A nanobody on a YdhG-like domain: reading an interface one swap at a time

The surface covered here has two characters. One part is aromatic and greasy, built around a tryptophan, several tyrosines and an alanine. The other is polar and positively charged, with lysines and arginines along its edge. The target is a YdhG-like domain-containing protein from Actinomycetota, and the binder is a nanobody, a single antibody domain that grips mainly through three loops. All structures and binding outcomes here are computed estimates; none has been measured.

Target sequence: MESVDEYLAAQPDANRKALDRIRKIVKKTLPGSEDAYSYAIIGFRYNKKFVIYISGWQDHLSFHGFSVPLGNELVAKYPAFLKLKGRTLHFQPKPDIPEQMVRELVLARVAELGL

Starting nanobody: QVQLVESGGGLVQPGGSLRLSCAASGSSDDVLFQGWYRQAPGKQRELVAHIDIFGITKYADSVKGRFTISRDNAKNTVYLQMNSLKPEDTAVYYCNEEKLVETDDDDEPLAREESWGQGTQVTVSS

The predicted pose of the binder on its target:
């Protein structure tokens, strides 16, 4: 597979729906950002930098790209949704993922990169 | 740490069949692809087949229709069924696993990491 759309089409239904919803929230949060197939997962470019990645696995979804301190802050704020594993935030493909959580993740990462 | 061990290589006549096995030990939660590469004397290592976590496969054109990759998750083992073997299939066959890993670089936080087996020889000769 060579595109975000092909990546999503290959996902289980629950994964695909959650990832597509998050994709839309990221684009709404960062007008002018672009999604791209990168590292065999979904990356989002903003101001010429990849700011955040999302991915789907057999038993979880992930947000990638955070510093360790930022990941700890986000888990502390959203412990019902996020688990930290290394520098990766694991979550489940539920329809009730808070839009505000996704916005906060994205904006905090943009600030971390000085964009 | 993942350890990959190949087996099932050998000497076979043209038109024959072999089944290669790759047993994986160690935990790997972030596997992107598992597969087989081969290297003939004097040539570069080339992809033969790979399979992703959802079972989607890809094959080199030279083996399409003759080789089949499969996975048994219960045994943590990847297989390559090789049918209608030709002398040009003679090579060392390597099991490969590619996974997504984190880096210490905040600007480049991800990388792809490969693990390789030691190889198993396949010789197709009359």
């Amino acid at each position: 597979m060579e595109s975000v759309d092909e990546y999503l089409a290959a996902q289980p239904d629950a994964n695909r729906k959650a990832l597509d919803r998050i994709r839309k929230i990221v684009k709404k949060t960062l007008p002018g950002s672009e999604d791209a197939y990168s590292y065999a997962i979904i990356g989002f470019r903003y101001n010429k930098k990849f700011v955040i990645y999302i991915s789907g696995w057999q038993d979880h979804l992930s947000f990638h790209g955070f510093s360790v301190p930022l990941g700890n802050e986000l888990v502390a704020k959203y412990p019902a949704f996020l688990k930290l594993k290394g520098r990766t935030l694991h979550f489940q493909p539920k329809p009730d993922i808070p839009e505000q959580m996704v916005r906060e993740l994205v904006l905090a990462r943009v600030a971390e990169l000085g964009l | 740490q993942v350890q990959l061990v190949e087996s099932g290589g050998g000497l076979v006549q043209p038109g024959g069949s072999l089944r290669l096995s790759c047993a994986a030990s160690g935990s790997s939660d972030d596997v992107l692809f598992q597969g087989w590469y081969r290297q003939a004397p004097g040539k570069q290592r080339e992809l033969v087949a790979h399979i992703d976590i959802f079972g989607i496969t890809k094959y080199a054109d030279s083996v399409k229709g003759r080789f089949t990759i499969s996975r048994d998750n219960a045994k943590n083992t990847v297989y390559l069924q090789m049918n209608s073997l030709k002398p040009e299939d003679t090579a060392v066959y390597y099991c490969n696993e590619e996974k997504l890993v984190e880096t210490d670089d905040d600007d480049e936080p991800l990388a792809r990491e490969e693990s390789w087996g030691q190889g198993t020889q396949v010789t197709v000769s009359s």

Residues are numbered straight along each chain, not by an antibody scheme. In the starting model, the binder's first loop places Leu32 and Phe33 against the target's Ala40, with Leu32 also touching Trp57. In the second loop, Ile53 and Phe54 cover Trp57. The long third loop does the most: Leu100 and Leu110 meet the target's Tyr39, while Glu102, Asp106 and Asp107 face its Arg87 and Lys49. Each variant below is built on the running best, which changes only when a variant is predicted to bind better.

The opening variant is I53K/D104N, and there is reason to expect that it makes binding to the target weaker. Ile53, in the second loop, rests on the target's Trp57 and makes a backbone hydrogen bond to Gln58. Lys53 still touches Trp57 and gains hydrogen bonds to Tyr7 and the backbone of Gly56, but the Gln58 bond goes. Residue 104, in the third loop, only grazes Arg87 either way. Perhaps a charged chain suits the face of Trp57 less well than a greasy one. The starting design remains the running best.

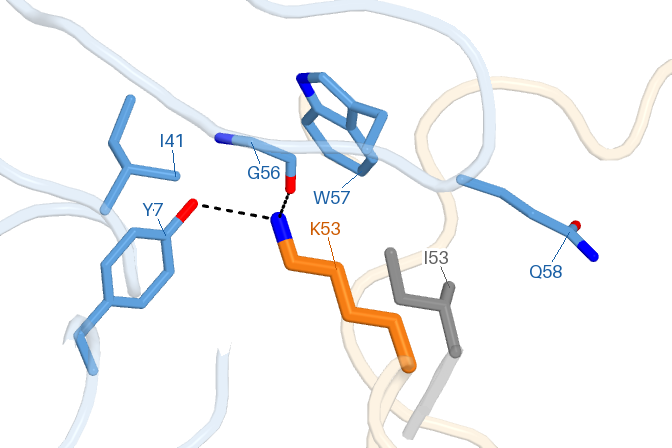
Close-up of I53K, with the old side chain gray, the new one orange and the target's Tyr7, Ile41, Gly56, Trp57 and Gln58 blue. Throughout, dashed lines are the polar contacts of just the one model drawn; some don't hold up in repeat predictions, and the text doesn't count them.

Next comes I53L/E102D, and the binder so tagged is predicted to bind the target more readily. Leu53 keeps the contact with Trp57 but not the backbone bond to Gln58. In the third loop, Glu102 bonds to Thr88 and lies along Arg87; Asp102 keeps both neighbors and adds hydrogen bonds to His64 and the backbone of Gly65. The whole pose shifts too, and binder Asp30 now bonds to Trp57, His60 and Ser62. A shorter acid may simply fit this polar pocket better, though the two swaps cannot be separated. This variant becomes the running best.

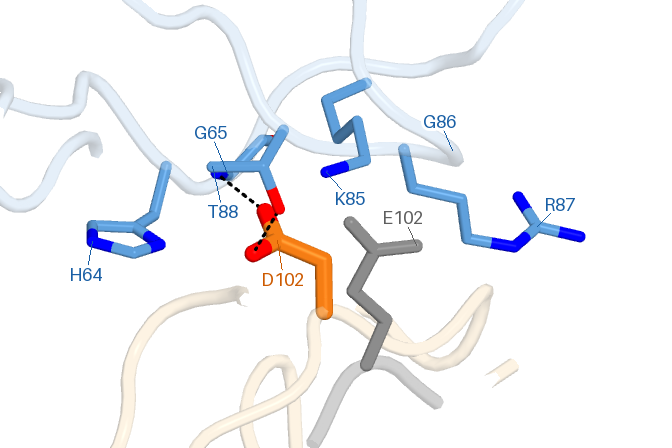
Close-up of E102D beside the target's His64, Gly65, Lys85, Gly86, Arg87 and Thr88.

For the D102L/L110V variant, the modelled strength of binding shrinks sharply. Asp102 has just been seen bonding to His64 and Thr88, and Leu110, later in the same loop, fills a space among the target's Tyr39, Ile41, Tyr53 and His64. With both replaced, the model settles on no trustworthy arrangement, so new contacts cannot be read. Leucine cannot replace the hydrogen bonds of Asp102, which may be part of the cost. The running best stands.

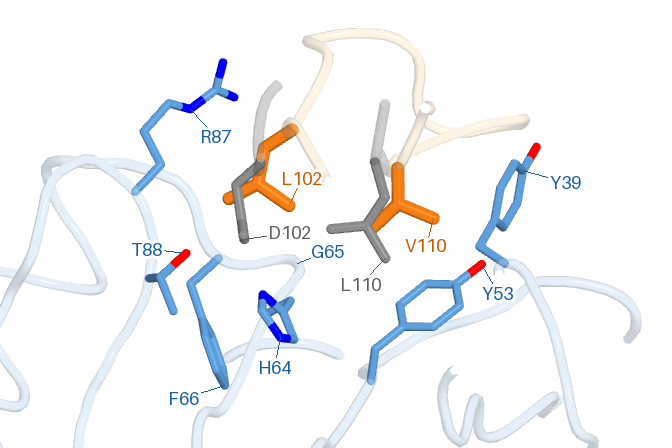
Close-up of D102L and L110V near the target's Tyr39, Tyr53, His64, Gly65, Phe66, Arg87 and Thr88.

Of the two, the running best and the L32I/P109D variant, the better binder of the target is predicted to be the running best. Ile32 still covers Trp57. In the third loop, Pro109 lies against Tyr39 and Tyr53; Asp109 keeps both and adds a hydrogen bond to each, the one to Tyr39 through its backbone. Meanwhile neighboring Asp106 loses its salt bridge with the target's Arg109 and its contact with Leu113. That lost charge pairing may outweigh the new bonds. The variant is dropped.

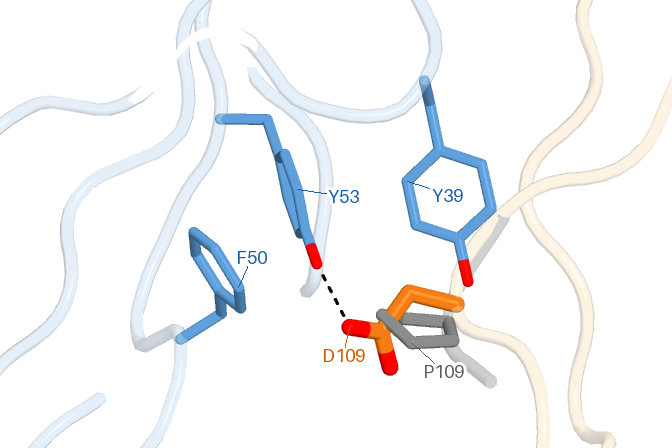
Close-up of P109D next to the target's Tyr39, Phe50 and Tyr53.

Following L32G/L110M, the complex with the target is predicted to be less stable. Met110 touches the same four residues as Leu110 did: Tyr39, Ile41, Tyr53 and His64. Gly32 only grazes Trp57, where Leu32 had rested. Arg112 gains a hydrogen bond to the backbone of Tyr39, while Asp106 loses Leu113. Glycine has no side chain to cover the tryptophan, a plausible cost, though the methionine may contribute. The running best is unchanged.

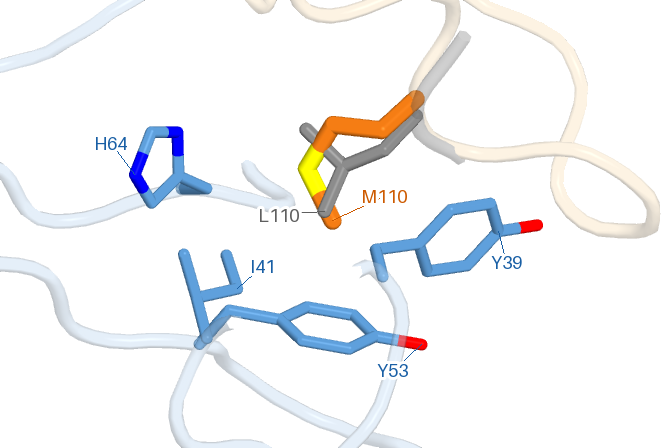
Close-up of L110M with the target's Tyr39, Ile41, Tyr53 and His64.

With D29N/L32I introduced, the predicted affinity of the binder for the target falls. Both swaps sit in the first loop. Asp29 skims His60, and Asn29 skims His60 and His90, giving up its negative charge. Ile32 rests on Trp57 just as Leu32 does. The contacts are nearly the same before and after, so they do not explain the result. The running best carries on.

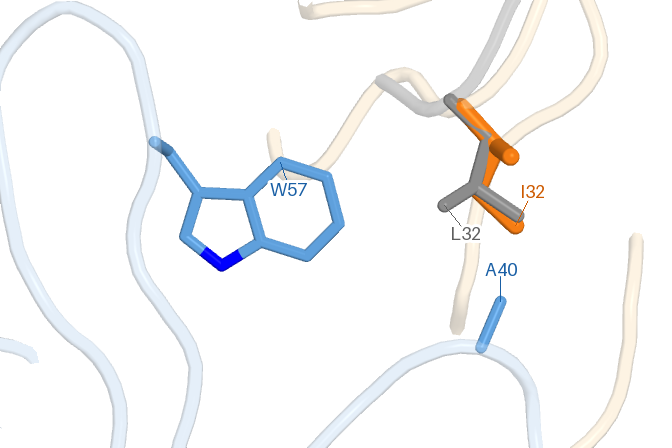
Close-up of L32I by the target's Ala40 and Trp57.

There is reason to expect that S27R/L53R makes binding to the target weaker. Ser27, in the first loop, has a hydrogen bond to the target's Lys85; Arg27 instead brings a second positive charge close to that lysine, and the likely repulsion is one reason for the loss. Arg53 still lies on Trp57, as Leu53 does. Elsewhere Phe54 lets go of Gln11 and Pro109 of Tyr39, while Leu110 gains a backbone bond to Tyr39. The variant is set aside.

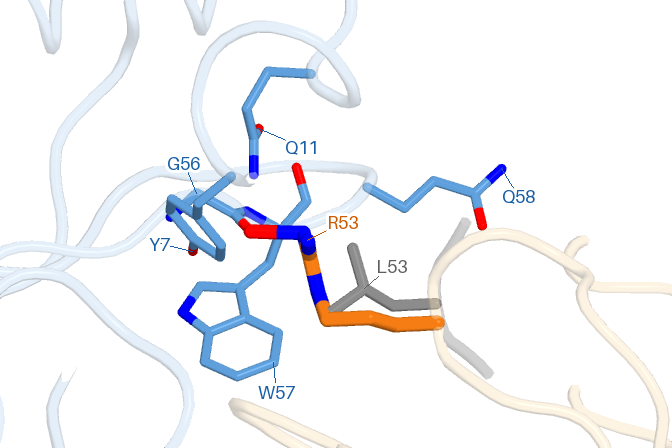
Close-up of L53R around the target's Tyr7, Gln11, Gly56, Trp57 and Gln58.

Tagged L100F/L110T, the binder is predicted to bind the target far less readily. Leu100 sits in the third loop against Ile41 and Trp57, and Leu110 lies among Tyr39, Ile41, Tyr53 and His64. One becomes bulkier and the other smaller and more polar. The model again offers no pose worth trusting, so the new contacts are unknown. Threonine probably fills a greasy space poorly, but the phenylalanine could be as much to blame. The running best remains.

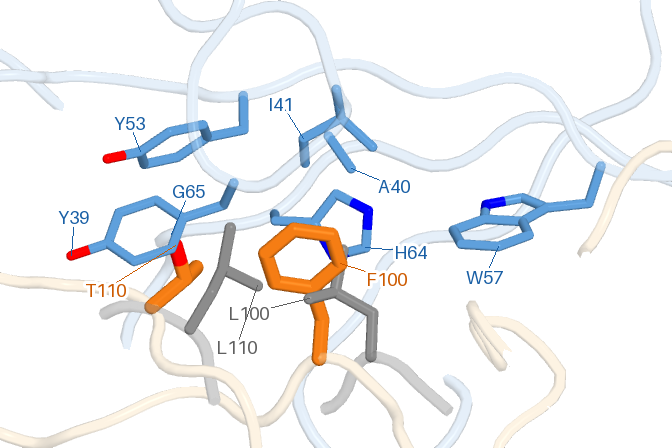
Close-up of L100F and L110T near the target's Tyr39, Ala40, Ile41, Tyr53, Trp57, His64 and Gly65.

For the L100D/D106T/D107W variant, the predicted strength of binding shrinks severely. All three swaps fall in the third loop. Leu100 covers Ile41 and Trp57, Asp106 pairs with the target's Arg109 and touches Leu113, and Asp107 skims Tyr39 and Lys49. No reliable pose emerges for the replacements. A charged Asp100 is a likely misfit against a greasy surface, though three changes at once leave the shares of blame open. The running best is kept.

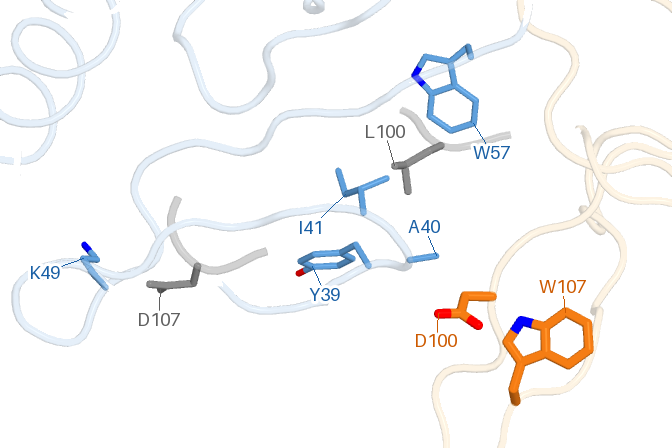
Close-up of L100D and D107W, laid onto the earlier design's pose, with the target's Tyr39, Ala40, Ile41, Lys49 and Trp57.

Of the two, the running best and the D52A/I56V variant, the better binder of the target is predicted to be the variant. Both positions lie in the second loop, and neither has a steady partner beforehand. Ala52 comes to skim the target's Met1, and Val56 skims Met1 and Ala10. The pose shifts: Leu32 and Phe33 regain Ala40, Phe54 gains Pro12, and Asp30 loses its three hydrogen bonds. Small greasy side chains may sit more easily beside Met1 than an unpaired charge. This variant is the new running best.

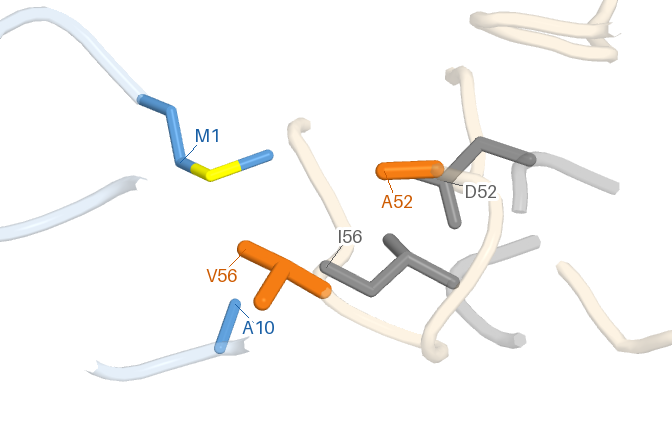
Close-up of I56V and D52A beside the target's Met1 and Ala10.

Following F54L/D106L, the complex with the target is predicted to be much less stable. Phe54, in the second loop, spreads over Gln11, Pro12, Trp57 and Gln58; Leu54 reaches only Ala10 and Gln11. Asp106, which in the running best pairs with the target's Arg87, becomes a leucine that keeps the backbone bond to Arg109 but has no salt bridge. Losing the aromatic ring's broad cover is a probable cause, with the lost charge a possible second. The swaps are not kept.

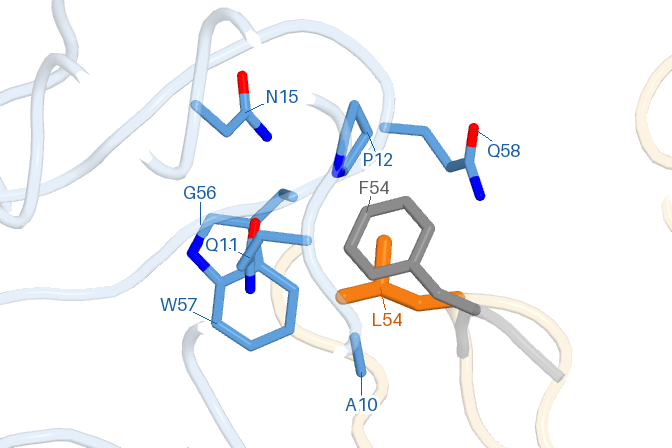
Close-up of F54L with the target's Ala10, Gln11, Pro12, Asn15, Gly56, Trp57 and Gln58.

With D30G/A111K/E114F introduced, the predicted affinity of the binder for the target rises. Asp30, in the first loop, lies against Trp57, and Gly30 merely grazes it. In the third loop, residue 111 skims Tyr39 as alanine or lysine, and residue 114 has no steady target contact in either form. Leu100 gains a touch on Tyr39. These small changes do not really explain the gain, and no single swap can claim it. This variant becomes the running best.

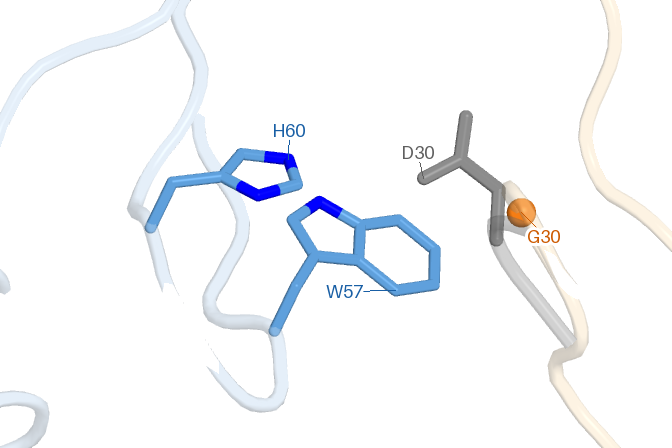
Close-up of D30G near the target's Trp57 and His60.

There is reason to expect that F54L/E108D makes binding to the target much weaker. Phe54 now covers Gln11, Pro12, Gly56, Trp57 and Gln58, while Leu54 holds only Gln11 and Gln58. Glu108, in the third loop, has a hydrogen bond to Tyr39 that the shorter Asp108 loses. The smaller, non-aromatic side chain leaves Trp57 uncovered, which probably hurts, but the lost bond could matter too. The running best stays put.

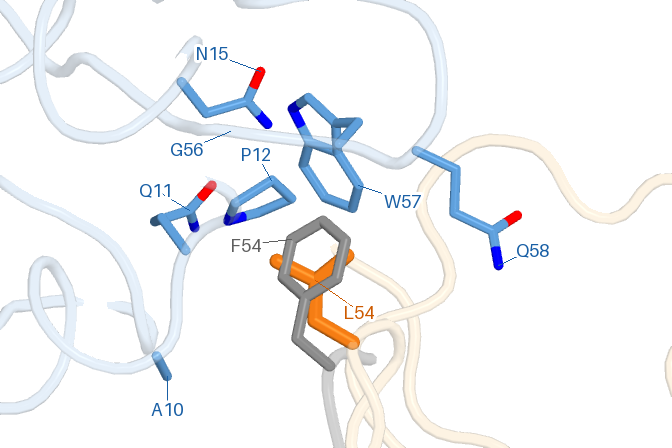
Close-up of F54L around the target's Ala10, Gln11, Pro12, Asn15, Gly56, Trp57 and Gln58.

Tagged F33L/D106E, the binder is predicted to bind the target less readily. Phe33, in the first loop, rests on Ala40, and Leu33 has no steady contact. Asp106 has its salt bridge with Arg87 and backbone bond to Arg109; Glu106 keeps the charge yet only brushes both arginines. The longer acid may not fit where the shorter one does, although the loss at residue 33 is mixed in. The variant goes no further.

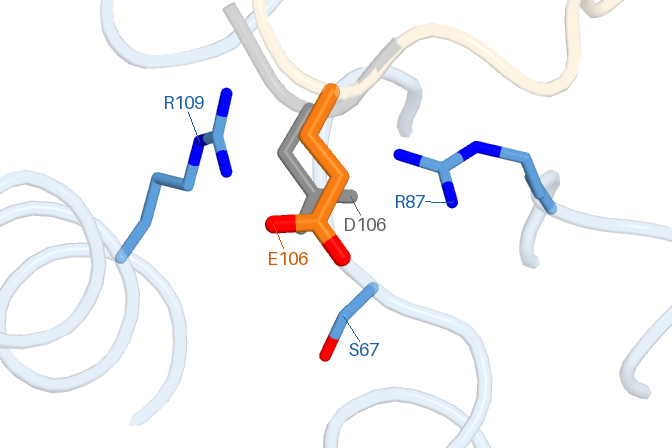
Close-up of D106E beside the target's Ser67, Arg87 and Arg109.

For the D106T/E108D variant, the predicted strength of binding persists, about level with the running best. Thr106 gives up the salt bridge but makes a hydrogen bond to Arg87, keeps the backbone bond to Arg109 and touches Glu112. Asp108 holds the hydrogen bond to Tyr39 that Glu108 makes. A small polar side chain can apparently stand in for the acid at 106. With no gain predicted, the running best stays as it is.

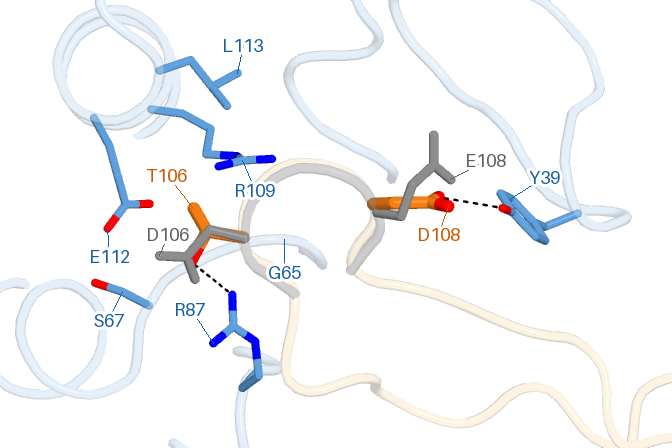
Close-up of D106T and E108D with the target's Tyr39, Gly65, Ser67, Arg87, Arg109, Glu112 and Leu113.

Of the two, the running best and the F54S/P109V variant, the better binder of the target is predicted to be the running best, by a wide margin. Ser54 touches only Ala10, abandoning everything Phe54 covered, Trp57 included. Val109 keeps Pro109's contact with Gly65 and adds Tyr53, and Val56 gains Met1. A small polar serine cannot replace a large aromatic ring, so the second loop is the likelier source of the loss. The swaps are not carried forward.

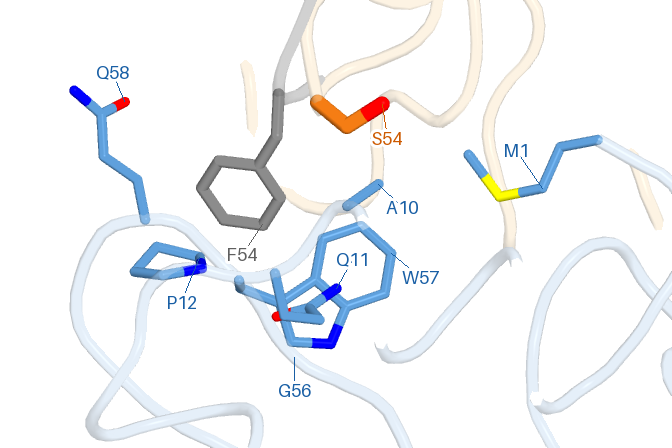
Close-up of F54S near the target's Met1, Ala10, Gln11, Pro12, Gly56, Trp57 and Gln58.

Following F33D/D106R, the complex with the target is predicted to be far less stable. Asp33 loses Phe33's contact with Ala40. Arg106 keeps the backbone bond to Arg109 and touches Leu113, but its positive charge now sits close to the target's Lys49, and the salt bridge with Arg87 is gone. Like charges repel, a plausible part of the loss alongside the damage at 33. The running best holds.

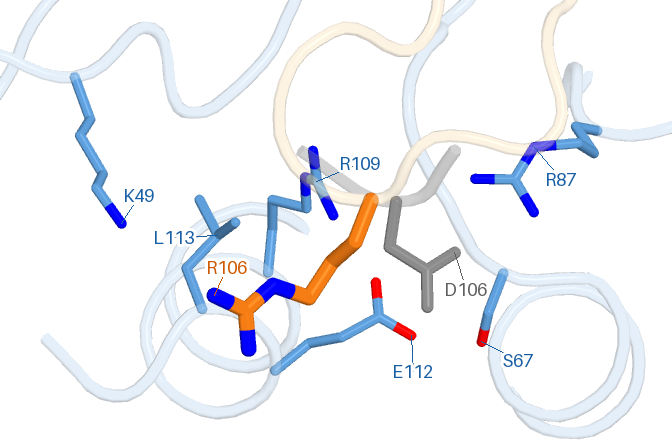
Close-up of D106R by the target's Lys49, Ser67, Arg87, Arg109, Glu112 and Leu113.

With G30A/A52S/L110Y introduced, the predicted affinity of the binder for the target falls. Ala30 rests on Trp57, which Gly30 only grazes, and Ser52 loses the light touch on Met1. Tyr110 keeps all of Leu110's contacts, including the backbone bond to Tyr39. Asp102, however, loses its hydrogen bond to Thr88. The bulkier tyrosine may disturb its surroundings, but the contacts do not settle which swap is responsible. The running best is retained.

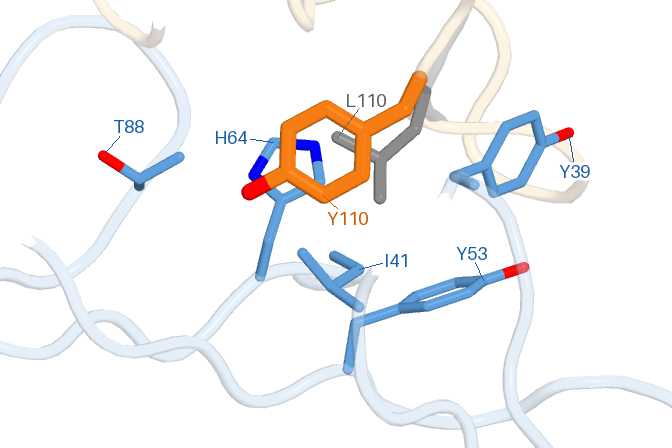
Close-up of L110Y with the target's Tyr39, Ile41, Tyr53, His64 and Thr88.

The overall best is therefore the D30G/A111K/E114F variant, which also carries I53L, E102D, D52A and I56V. It is predicted to bind far better than the starting nanobody.

Final nanobody: QVQLVESGGGLVQPGGSLRLSCAASGSSDGVLFQGWYRQAPGKQRELVAHIALFGVTKYADSVKGRFTISRDNAKNTVYLQMNSLKPEDTAVYYCNEEKLVDTDDDDEPLKREFSWGQGTQVTVSS

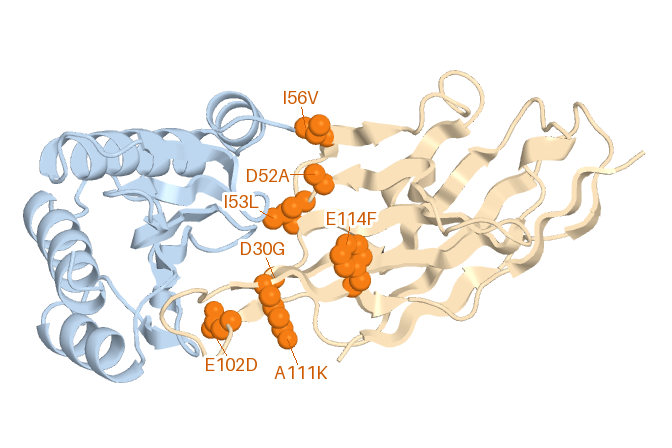
The whole final complex, with the target pale blue, the binder pale orange and the side chains that differ from the start shown as orange spheres.

What does this target want from a binder? The predictions favor a greasy, well-fitted group over Trp57, Ala40 and Tyr39. Phe54 looks the most demanding: leucine and serine there both accompany large predicted losses. Leucine is favored at 32, 53, 100 and 110. At 110, valine, methionine, threonine and tyrosine all appear in weaker variants, even when the contacts survive. Phe33 also seems worth keeping over Ala40.

Toward Arg87 and Lys49, the predictions favor short acidic or polar side chains. Asp102 is the preferred form at its position, and leucine there belongs to a badly weakened variant. Residue 106 accepts aspartate or threonine, while glutamate, leucine and arginine appear only in losing company. Asp107 pairs with Lys49 in the final model, but its value has not been isolated. Residue 108 can be glutamate or aspartate as long as the bond to Tyr39 survives.

The things to avoid are added positive charge near Lys85 or Lys49, charge against the greasy patch, and shrinking the aromatic residue at 54. Small residues at 30, 52 and 56 come with predicted gains, though the contacts say little about why. Most swaps were tried in company, so these are leanings to test, not rules.